# Minibinder mutants against endoribonuclease YoeB

The target is endoribonuclease YoeB from Actinomycetota.

Target sequence: MRLDYADRELERKCTDERYMQRKLGAQVAKALKLRITELRYATEMADLLAGTGRWEELSGDLSGKWSARLTANWRLVVRPGEGEAHAVIVVEIVDYHRR

Starting binder sequence: SKAYKRAVLRRIKKIINEIQSSKAYKRIDRLVKSGKSSKLSDEELEFYRQFRLIVALFKEMNENTDEETIEALLEGLKEAKKKAKALQ

Backbone model:
Amino acid sequence: MRLDYADRELERKCTDERYMQRKLGAQVAKALKLRITELRYATEMADLLAGTGRWEELSGDLSGKWSARLTANWRLVVRPGEGEAHAVIVVEIVDYHRR
Amino acid sequence: SKAYKRAVLRRIKKIINEIQSSKAYKRIDRLVKSGKSSKLSDEELEFYRQFRLIVALFKEMNENTDEETIEALLEGLKEAKKKAKALQ
């Protein structure tokens, strides 16, 4: 799928390897690269379930979003792009200990 | 341990090489790269996409990748190997 980003900070974290390592640390950045690879190769959201990222569709107030595990406490959150079948929007990179 | 992870990664690489050398994979890969993917069944296309993802993920992994992630890739690869045998 084609990746879009909710803001420029997220885009830089996901596309600039040195920046992602500085901002997220080596372990989270390594996991993020795997999740981005899974997103690029998927043709639809359900394809993510075959990946290594423990992708799951969220419910309740987060309905329509999907999350993947980066580390025990860190998550990547995305949603399908509207109007285009092959787009996904990166919404958030979050540490649940700070949420 | 890092020694265990290196052993599993070597096993993954070996299986990837086996699938890439198979007649089924070479035929499917040639058809996709020549723009003839319409000649492939849904099963063949699913196998090819799954295997291409596994190879791409493997290139991002090393002994510093968490063990559960490496093991998940091996399990996905074993499933892809079964599909490759079924498609010959």
């Amino acid at each position: 799928m084609r990746l879009d980003y909710a803001d420029r900070e997220l885009e830089r974290k996901c596309t600039d390897e040195r920046y992602m390592q500085r901002k997220l640390g080596a372990q989270v950045a390594k996991a993020l690269k795997l999740r981005i690879t899974e997103l690029r190769y998927a043709t639809e959201m359900a394809d993510l379930l075959a990946g290594t990222g423990r992708w799951e569709e969220l419910s309740g107030d987060l309905s329509g979003k999907w999350s993947a595990r980066l580390t025990a406490n860190w998550r990547l959150v995305v949603r399908p792009g509207e109007g285009e079948a092959h787009a996904v929007i990166v919404v958030e990179i979050v540490d649940y200990h700070r949420r | 341990s890092k020694a265990y992870k290196r052993a599993v990664l070597r096993r993954i690489k070996k299986i990837i090489n086996e699938i890439q050398s198979s007649k089924a994979y070479k035929r499917i890969d040639r058809l996709v790269k020549s723009g003839k993917s319409s000649k492939l069944s849904d099963e063949e296309l699913e196998f090819y996409r799954q295997f291409r993802l596994i190879v791409a993920l493997f290139k991002e992994m090393n002994e510093n990748t968490d063990e559960e992630t490496i093991e998940a890739l091996l399990e996905g690869l074993k499933e892809a190997k079964k599909k490759a045998k079924a498609l010959q």

All structures and effects are computed rather than measured, and each outcome comes from comparing predicted interfaces.

## Binder helices 3 and 4 and their connecting loop

If the binder takes alanine 56 to proline and leucine 57 to tyrosine, binding is predicted to go down sharply. In the parent, here the starting design, Ala56 rests on target Tyr41, and Leu57 lies against target Leu34, Thr37 and Glu38. The mutant cannot be placed reliably on the target. Proline may distort helix 3, and tyrosine may be too bulky for the leucine's site.

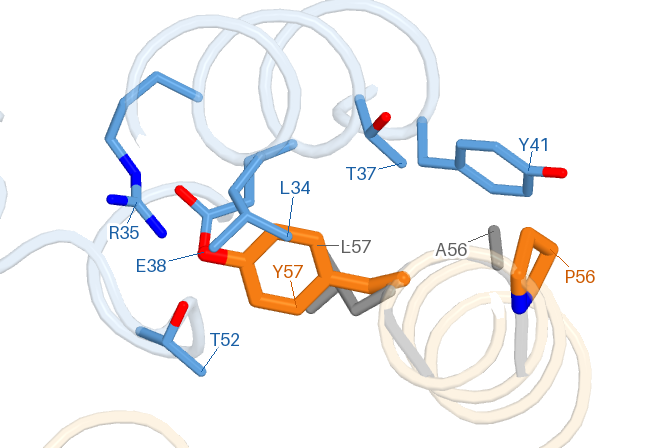
Leucine 57 to tyrosine and alanine 56 to proline, overlaid on the parent's pose, with old side chains gray, new ones orange, and target residues including Leu34, Glu38 and Tyr41 blue. Only one of the repeated predictions is pictured each time, with dashes for its possible hydrogen bonds; a bond that most other predictions lack is treated as absent in the text.

Arginine 49 to glutamine with threonine 65 to arginine: a much worse predicted binder. In the parent, Arg49 on helix 3 only grazes target Thr43, and Thr65 in the loop brushes target Lys30 and Leu34. Such light contacts do not explain why the mutant's placement becomes uncertain, and the parent stays.

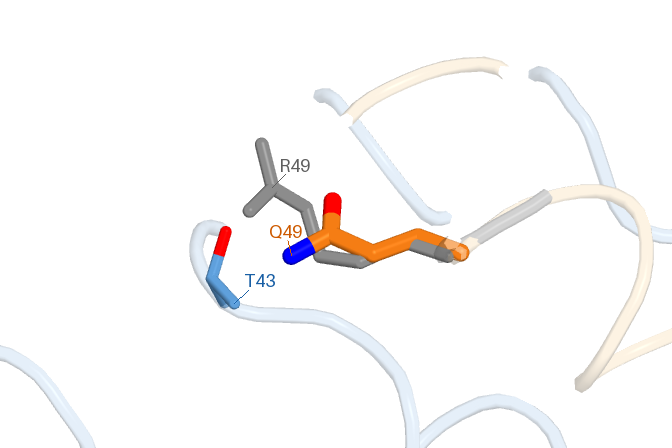
Arginine 49 to glutamine, overlaid on the parent's pose beside target Thr43.

For the mutant with asparagine 62 to valine and leucine 73 to phenylalanine, predicted binding strength shrinks greatly. The parent's Asn62 just reaches target Lys30, while Leu73 on helix 4 sits against target Thr52. No dependable complex emerges for the mutant. Valine could restrict the loop's backbone, or the aromatic ring could fit poorly beside that threonine.

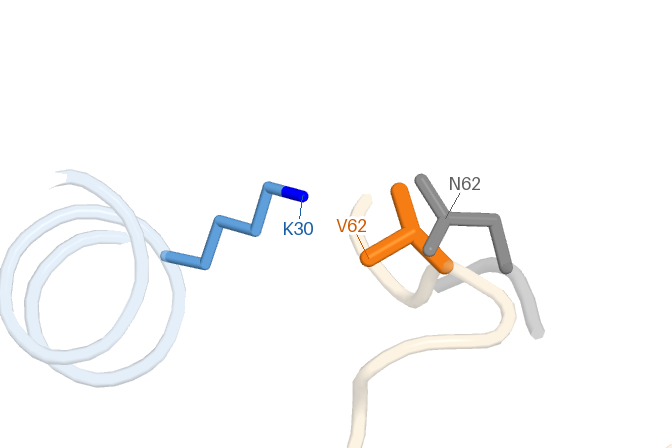
Asparagine 62 to valine near target Lys30.

If leucine 57 to aspartate and leucine 73 to isoleucine are applied, binding is expected to fall steeply. The mutant has no clear binding mode, but the parent's contacts suggest a cause. Aspartate would replace hydrophobic packing on target Leu34 with a negative charge next to target Glu38. Isoleucine may also alter the fit against target Thr52.

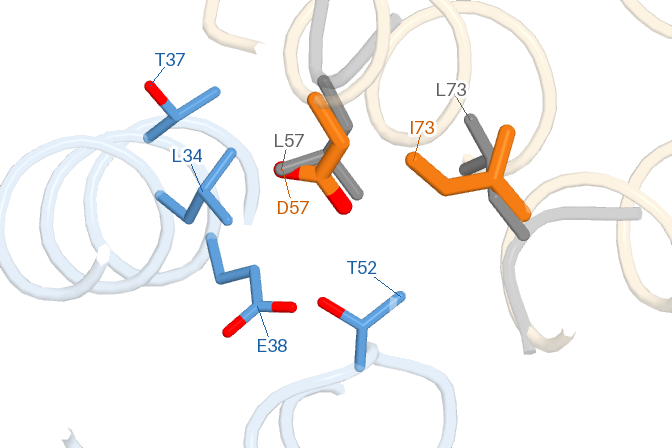
Leucine 57 to aspartate and leucine 73 to isoleucine, superposed on the parent's pose with target Leu34, Thr37, Glu38 and Thr52.

Arginine 49 to methionine with leucine 53 to valine: a far weaker binder in the prediction. The parent's Leu53 nestles against target Thr37, Glu38 and Tyr41. Valine shortens that side chain, while methionine removes a positive charge near target Thr43. The mutant's position is too uncertain to show which matters, and the pair is dropped.

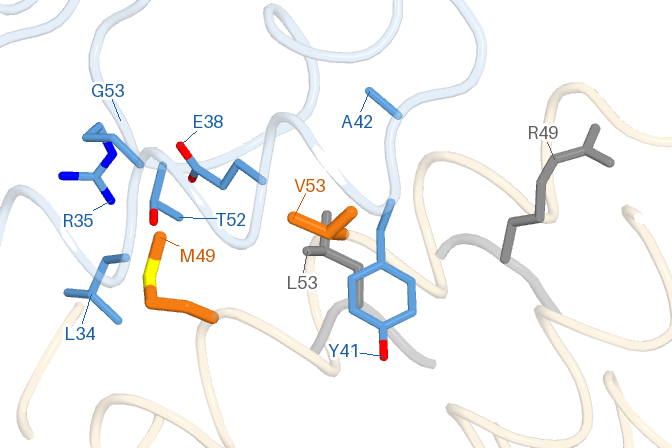
Leucine 53 to valine and arginine 49 to methionine, with target residues including Glu38, Tyr41 and Ala42.

For the mutant with arginine 49 to isoleucine and threonine 69 to tyrosine, modelled binding weakens greatly. Both parent residues make only glancing contact, Arg49 with target Thr43 and Thr69 with target Leu34 and Thr52. The lost charge or the added ring could be why no convincing complex forms, but the contacts do not settle it.

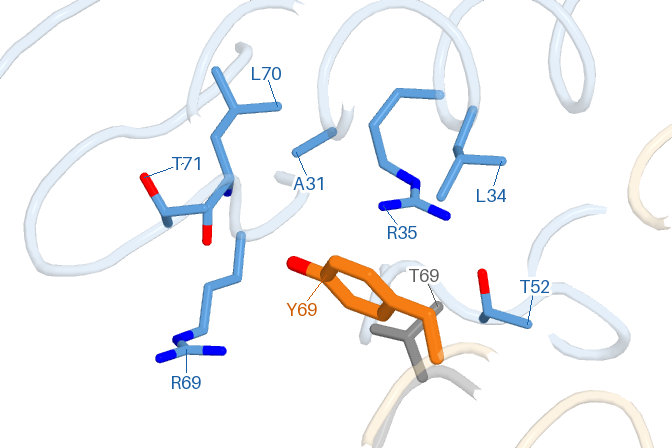
Threonine 69 to tyrosine, with target residues including Leu34, Arg35 and Thr52.

If leucine 57 to aspartate is combined with glutamate 68 to arginine, predicted binding drops far below the parent's. Aspartate again removes the leucine's hydrophobic surface, and the mutant has no trustworthy placement. The parent's Glu68 also skims target Arg54, so an arginine there could add repulsion.

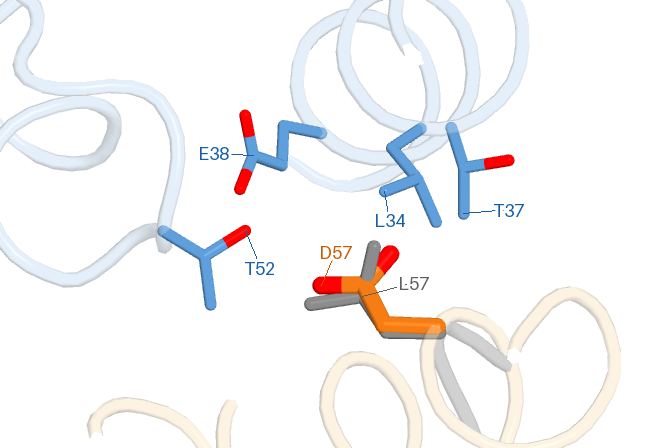
Leucine 57 to aspartate, overlaid on the parent's pose by target Leu34, Thr37, Glu38 and Thr52.

Leucine 53 to isoleucine with leucine 73 to proline: a much poorer computed binder. The parent's leucines meet the target around Tyr41 and Thr52 respectively, whereas the mutant's contacts cannot be assigned. Proline probably disrupts helix 4, since it cannot donate a backbone hydrogen bond, though isoleucine may share the blame.

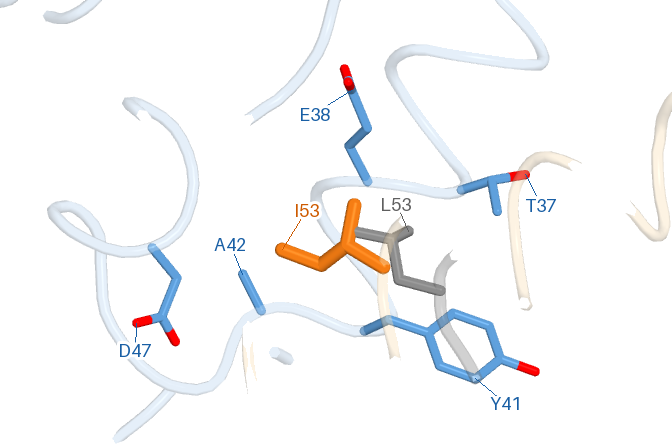
Leucine 53 to isoleucine, with target residues including Glu38, Tyr41 and Asp47.

For the mutant with threonine 69 to histidine and alanine 72 to histidine, expected binding strength falls steeply. In the parent these small helix 4 residues face target Thr52, with Ala72 making the firmer contact. The rings may fit poorly there, as the mutant lacks a well-defined pose. The starting design remains the parent.

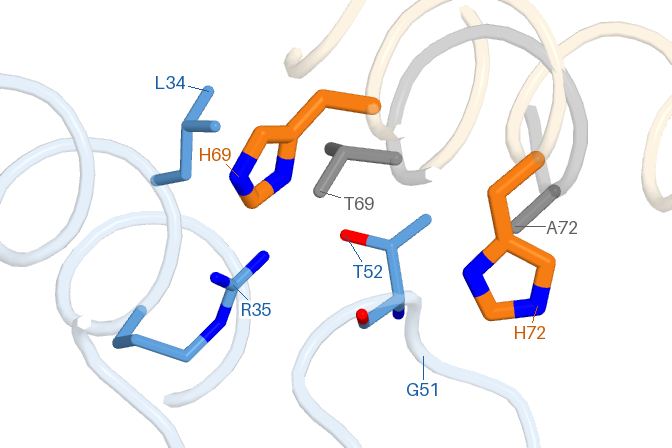
Alanine 72 to histidine and threonine 69 to histidine, with target Leu34, Arg35, Gly51 and Thr52.

## Helix 3 beside target Tyr41

If leucine 53 to valine and alanine 56 to glycine are applied, binding is predicted to go up greatly. Binder Val53 keeps target Glu38 and Tyr41, gives up Thr37, and gains Ala42 and Asp47. Binder Gly56 only brushes target Thr37 and Tyr41, whose ring the alanine rested on. Elsewhere, binder Met61 leaves target Leu34, while binder Arg49 settles against target Thr43 and Asp47 and forms a salt bridge with target Glu44.

The smaller side chains may let helix 3 reseat toward this acidic patch. Valine also appears in the unfavorable mutant with Met49, so any benefit seems to depend on binder Gly56, Arg49 or both. This mutant becomes the parent.

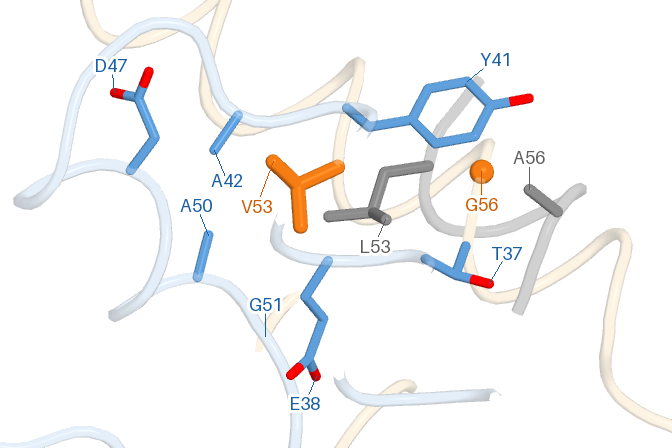
Leucine 53 to valine and alanine 56 to glycine, with target residues including Thr37, Tyr41, Ala42 and Asp47.

## Along the target helix and out to Arg54

Threonine 65 to isoleucine with alanine 72 to methionine: a better predicted binder. Binder Ile65 presses on target Leu34, which threonine hardly reached, and binder Met72 keeps target Thr52 while extending to Arg54. Binder Met61 also returns to target Leu34. Added nonpolar contact is the likely benefit, though neither mutation can be credited alone. Both are carried forward.

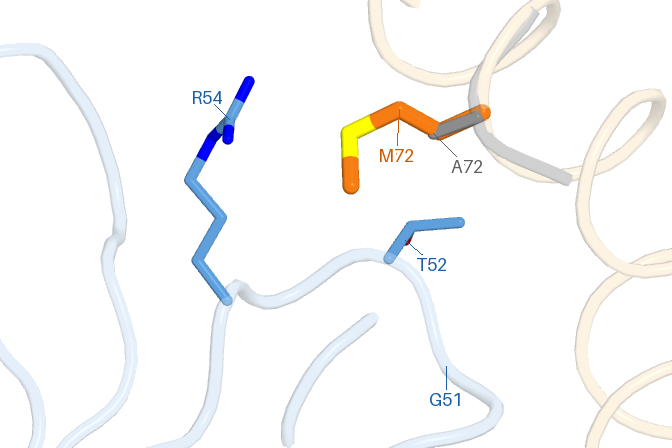
Alanine 72 to methionine beside target Gly51, Thr52 and Arg54.

For the mutant with leucine 57 to arginine and glutamate 68 to glutamine, computed binding strength shrinks drastically. In this parent, Leu57 contacts target Leu34, Thr37, Glu38 and Gly51, and Glu68 forms salt bridges with target Arg54 and Arg69. The mutant gives no reliable complex, plausibly because arginine puts a long, charged chain into a snug site while glutamine removes the charge pairing.

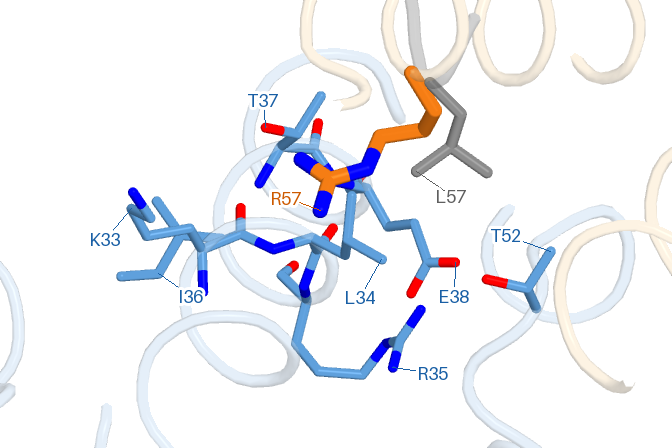
Leucine 57 to arginine, superposed on the parent's pose among target residues including Leu34, Thr37 and Glu38.

If arginine 52 to glutamate and isoleucine 65 to threonine are introduced, binding is expected to go down. Binder Arg52 lies along target Tyr41 and hydrogen bonds to its backbone, whereas glutamate scarcely reaches it. Returning to threonine likewise loosens the loop's contact with target Leu34. Either loss could account for the decline, and the parent is kept.

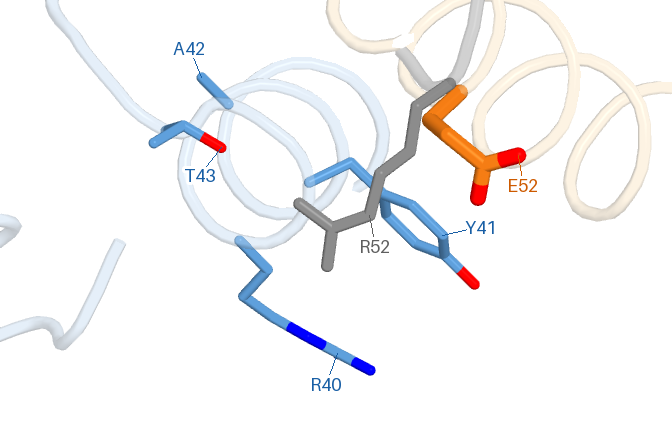
Arginine 52 to glutamate near target Arg40, Tyr41, Ala42 and Thr43.

Lysine 59 to leucine with asparagine 64 to aspartate: essentially no change in predicted binding. Binder position 59 only grazes target Tyr41 with either side chain. Binder Asp64 turns a faint contact with target Lys30 into a backbone hydrogen bond, which brings no evident benefit. Neither mutation is retained.

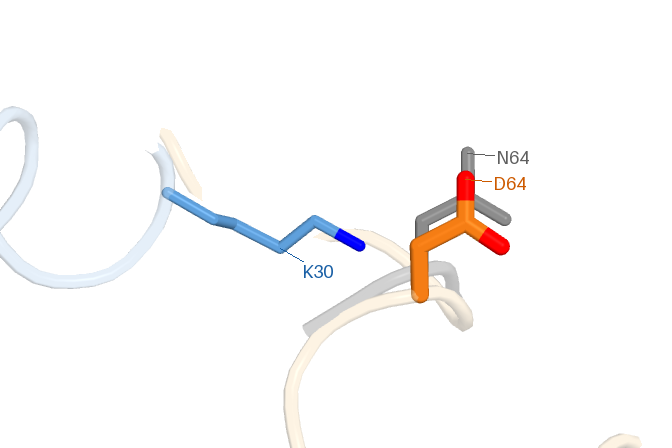
Asparagine 64 to aspartate beside target Lys30.

## Helix 4 and the target loop around Thr52

For the mutant with threonine 69 to glutamate and glycine 76 to glutamine, predicted binding strength grows. Where threonine simply rested on target Thr52, binder Glu69 hydrogen bonds to it, lies against target Leu34 and forms a salt bridge with target Arg35. Binder Gly76 makes no lasting contact, but Gln76 meets target Ala50 and hydrogen bonds to the backbone of target Leu49 and Gly51. Together these gains appear to outweigh binder Met61 slipping off target Leu34, and the mutant becomes the parent.

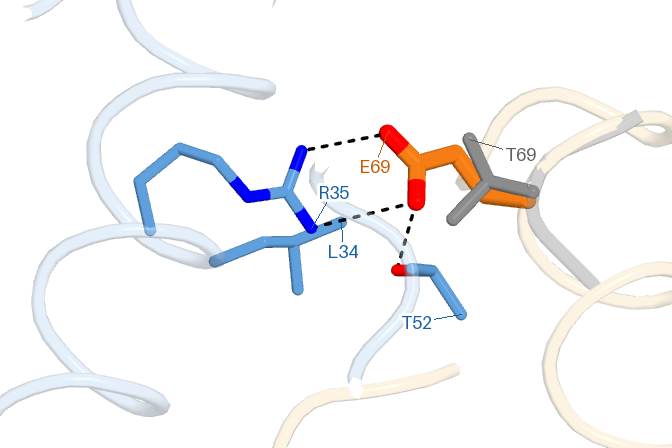
Threonine 69 to glutamate with target Leu34, Arg35 and Thr52.

If methionine 72 to leucine and glutamine 76 to lysine are applied, modelled binding stays about flat. Binder Leu72 holds target Thr52 but loses Arg54. Binder Lys76 keeps the backbone hydrogen bond to target Leu49 and the contact with Ala50, while its link to target Gly51 becomes simple packing. The replacements seem to do much the same job, and the parent stays.

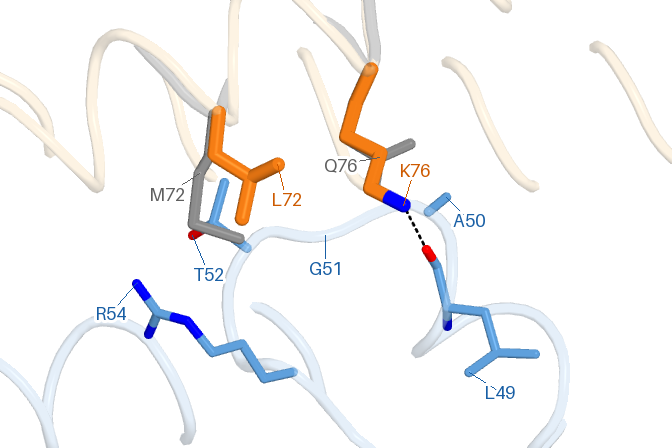
Glutamine 76 to lysine and methionine 72 to leucine, with target Leu49, Ala50, Gly51, Thr52 and Arg54.

## The whole interface

The best design carries leucine 53 to valine, alanine 56 to glycine, threonine 65 to isoleucine, threonine 69 to glutamate, alanine 72 to methionine and glycine 76 to glutamine. It is predicted to bind far better than the start, with a confidently modelled interface.

Its sequence: SKAYKRAVLRRIKKIINEIQSSKAYKRIDRLVKSGKSSKLSDEELEFYRQFRVIVGLFKEMNENIDEEEIEMLLEQLKEAKKKAKALQ

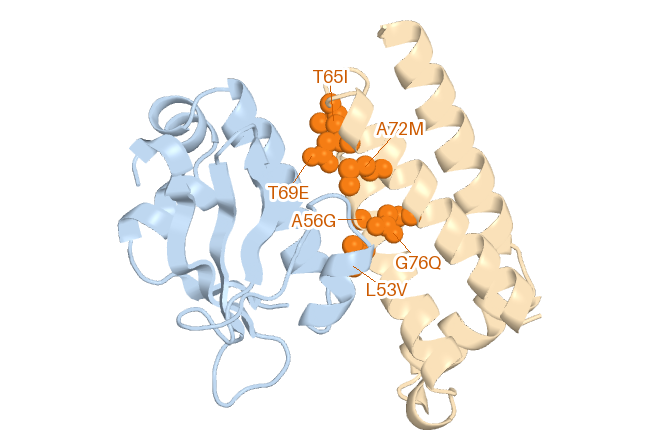
The final complex, with the target pale blue, the binder pale orange and side chains that differ from the start as orange spheres.

On helix 3, the predictions favor leucine at binder position 57 against target Leu34, Thr37 and Glu38, and the compact pairing of Val53 and Gly56 beside target Tyr41. They also favor nonpolar side chains farther along, with binder Ile65 on target Leu34 and methionine or leucine at binder position 72 on target Thr52.

Around this core, the preferred design matches charges. Binder Arg49 meets target Glu44 and Asp47, while binder Asp66, Glu68 and Glu69 pair with target Lys30, Arg54 and Arg35 respectively. Long hydrogen bond donors reach the target's backbone: arginine at binder position 52, and glutamine or lysine at 76.

The predictions disfavor mutants with proline in either contact helix, a charged residue or tyrosine at binder position 57, rings at 69, 72 or 73, or loss of the charges at 49, 52 and 68. These mutations are all tested in pairs, so each single-position preference is an inference.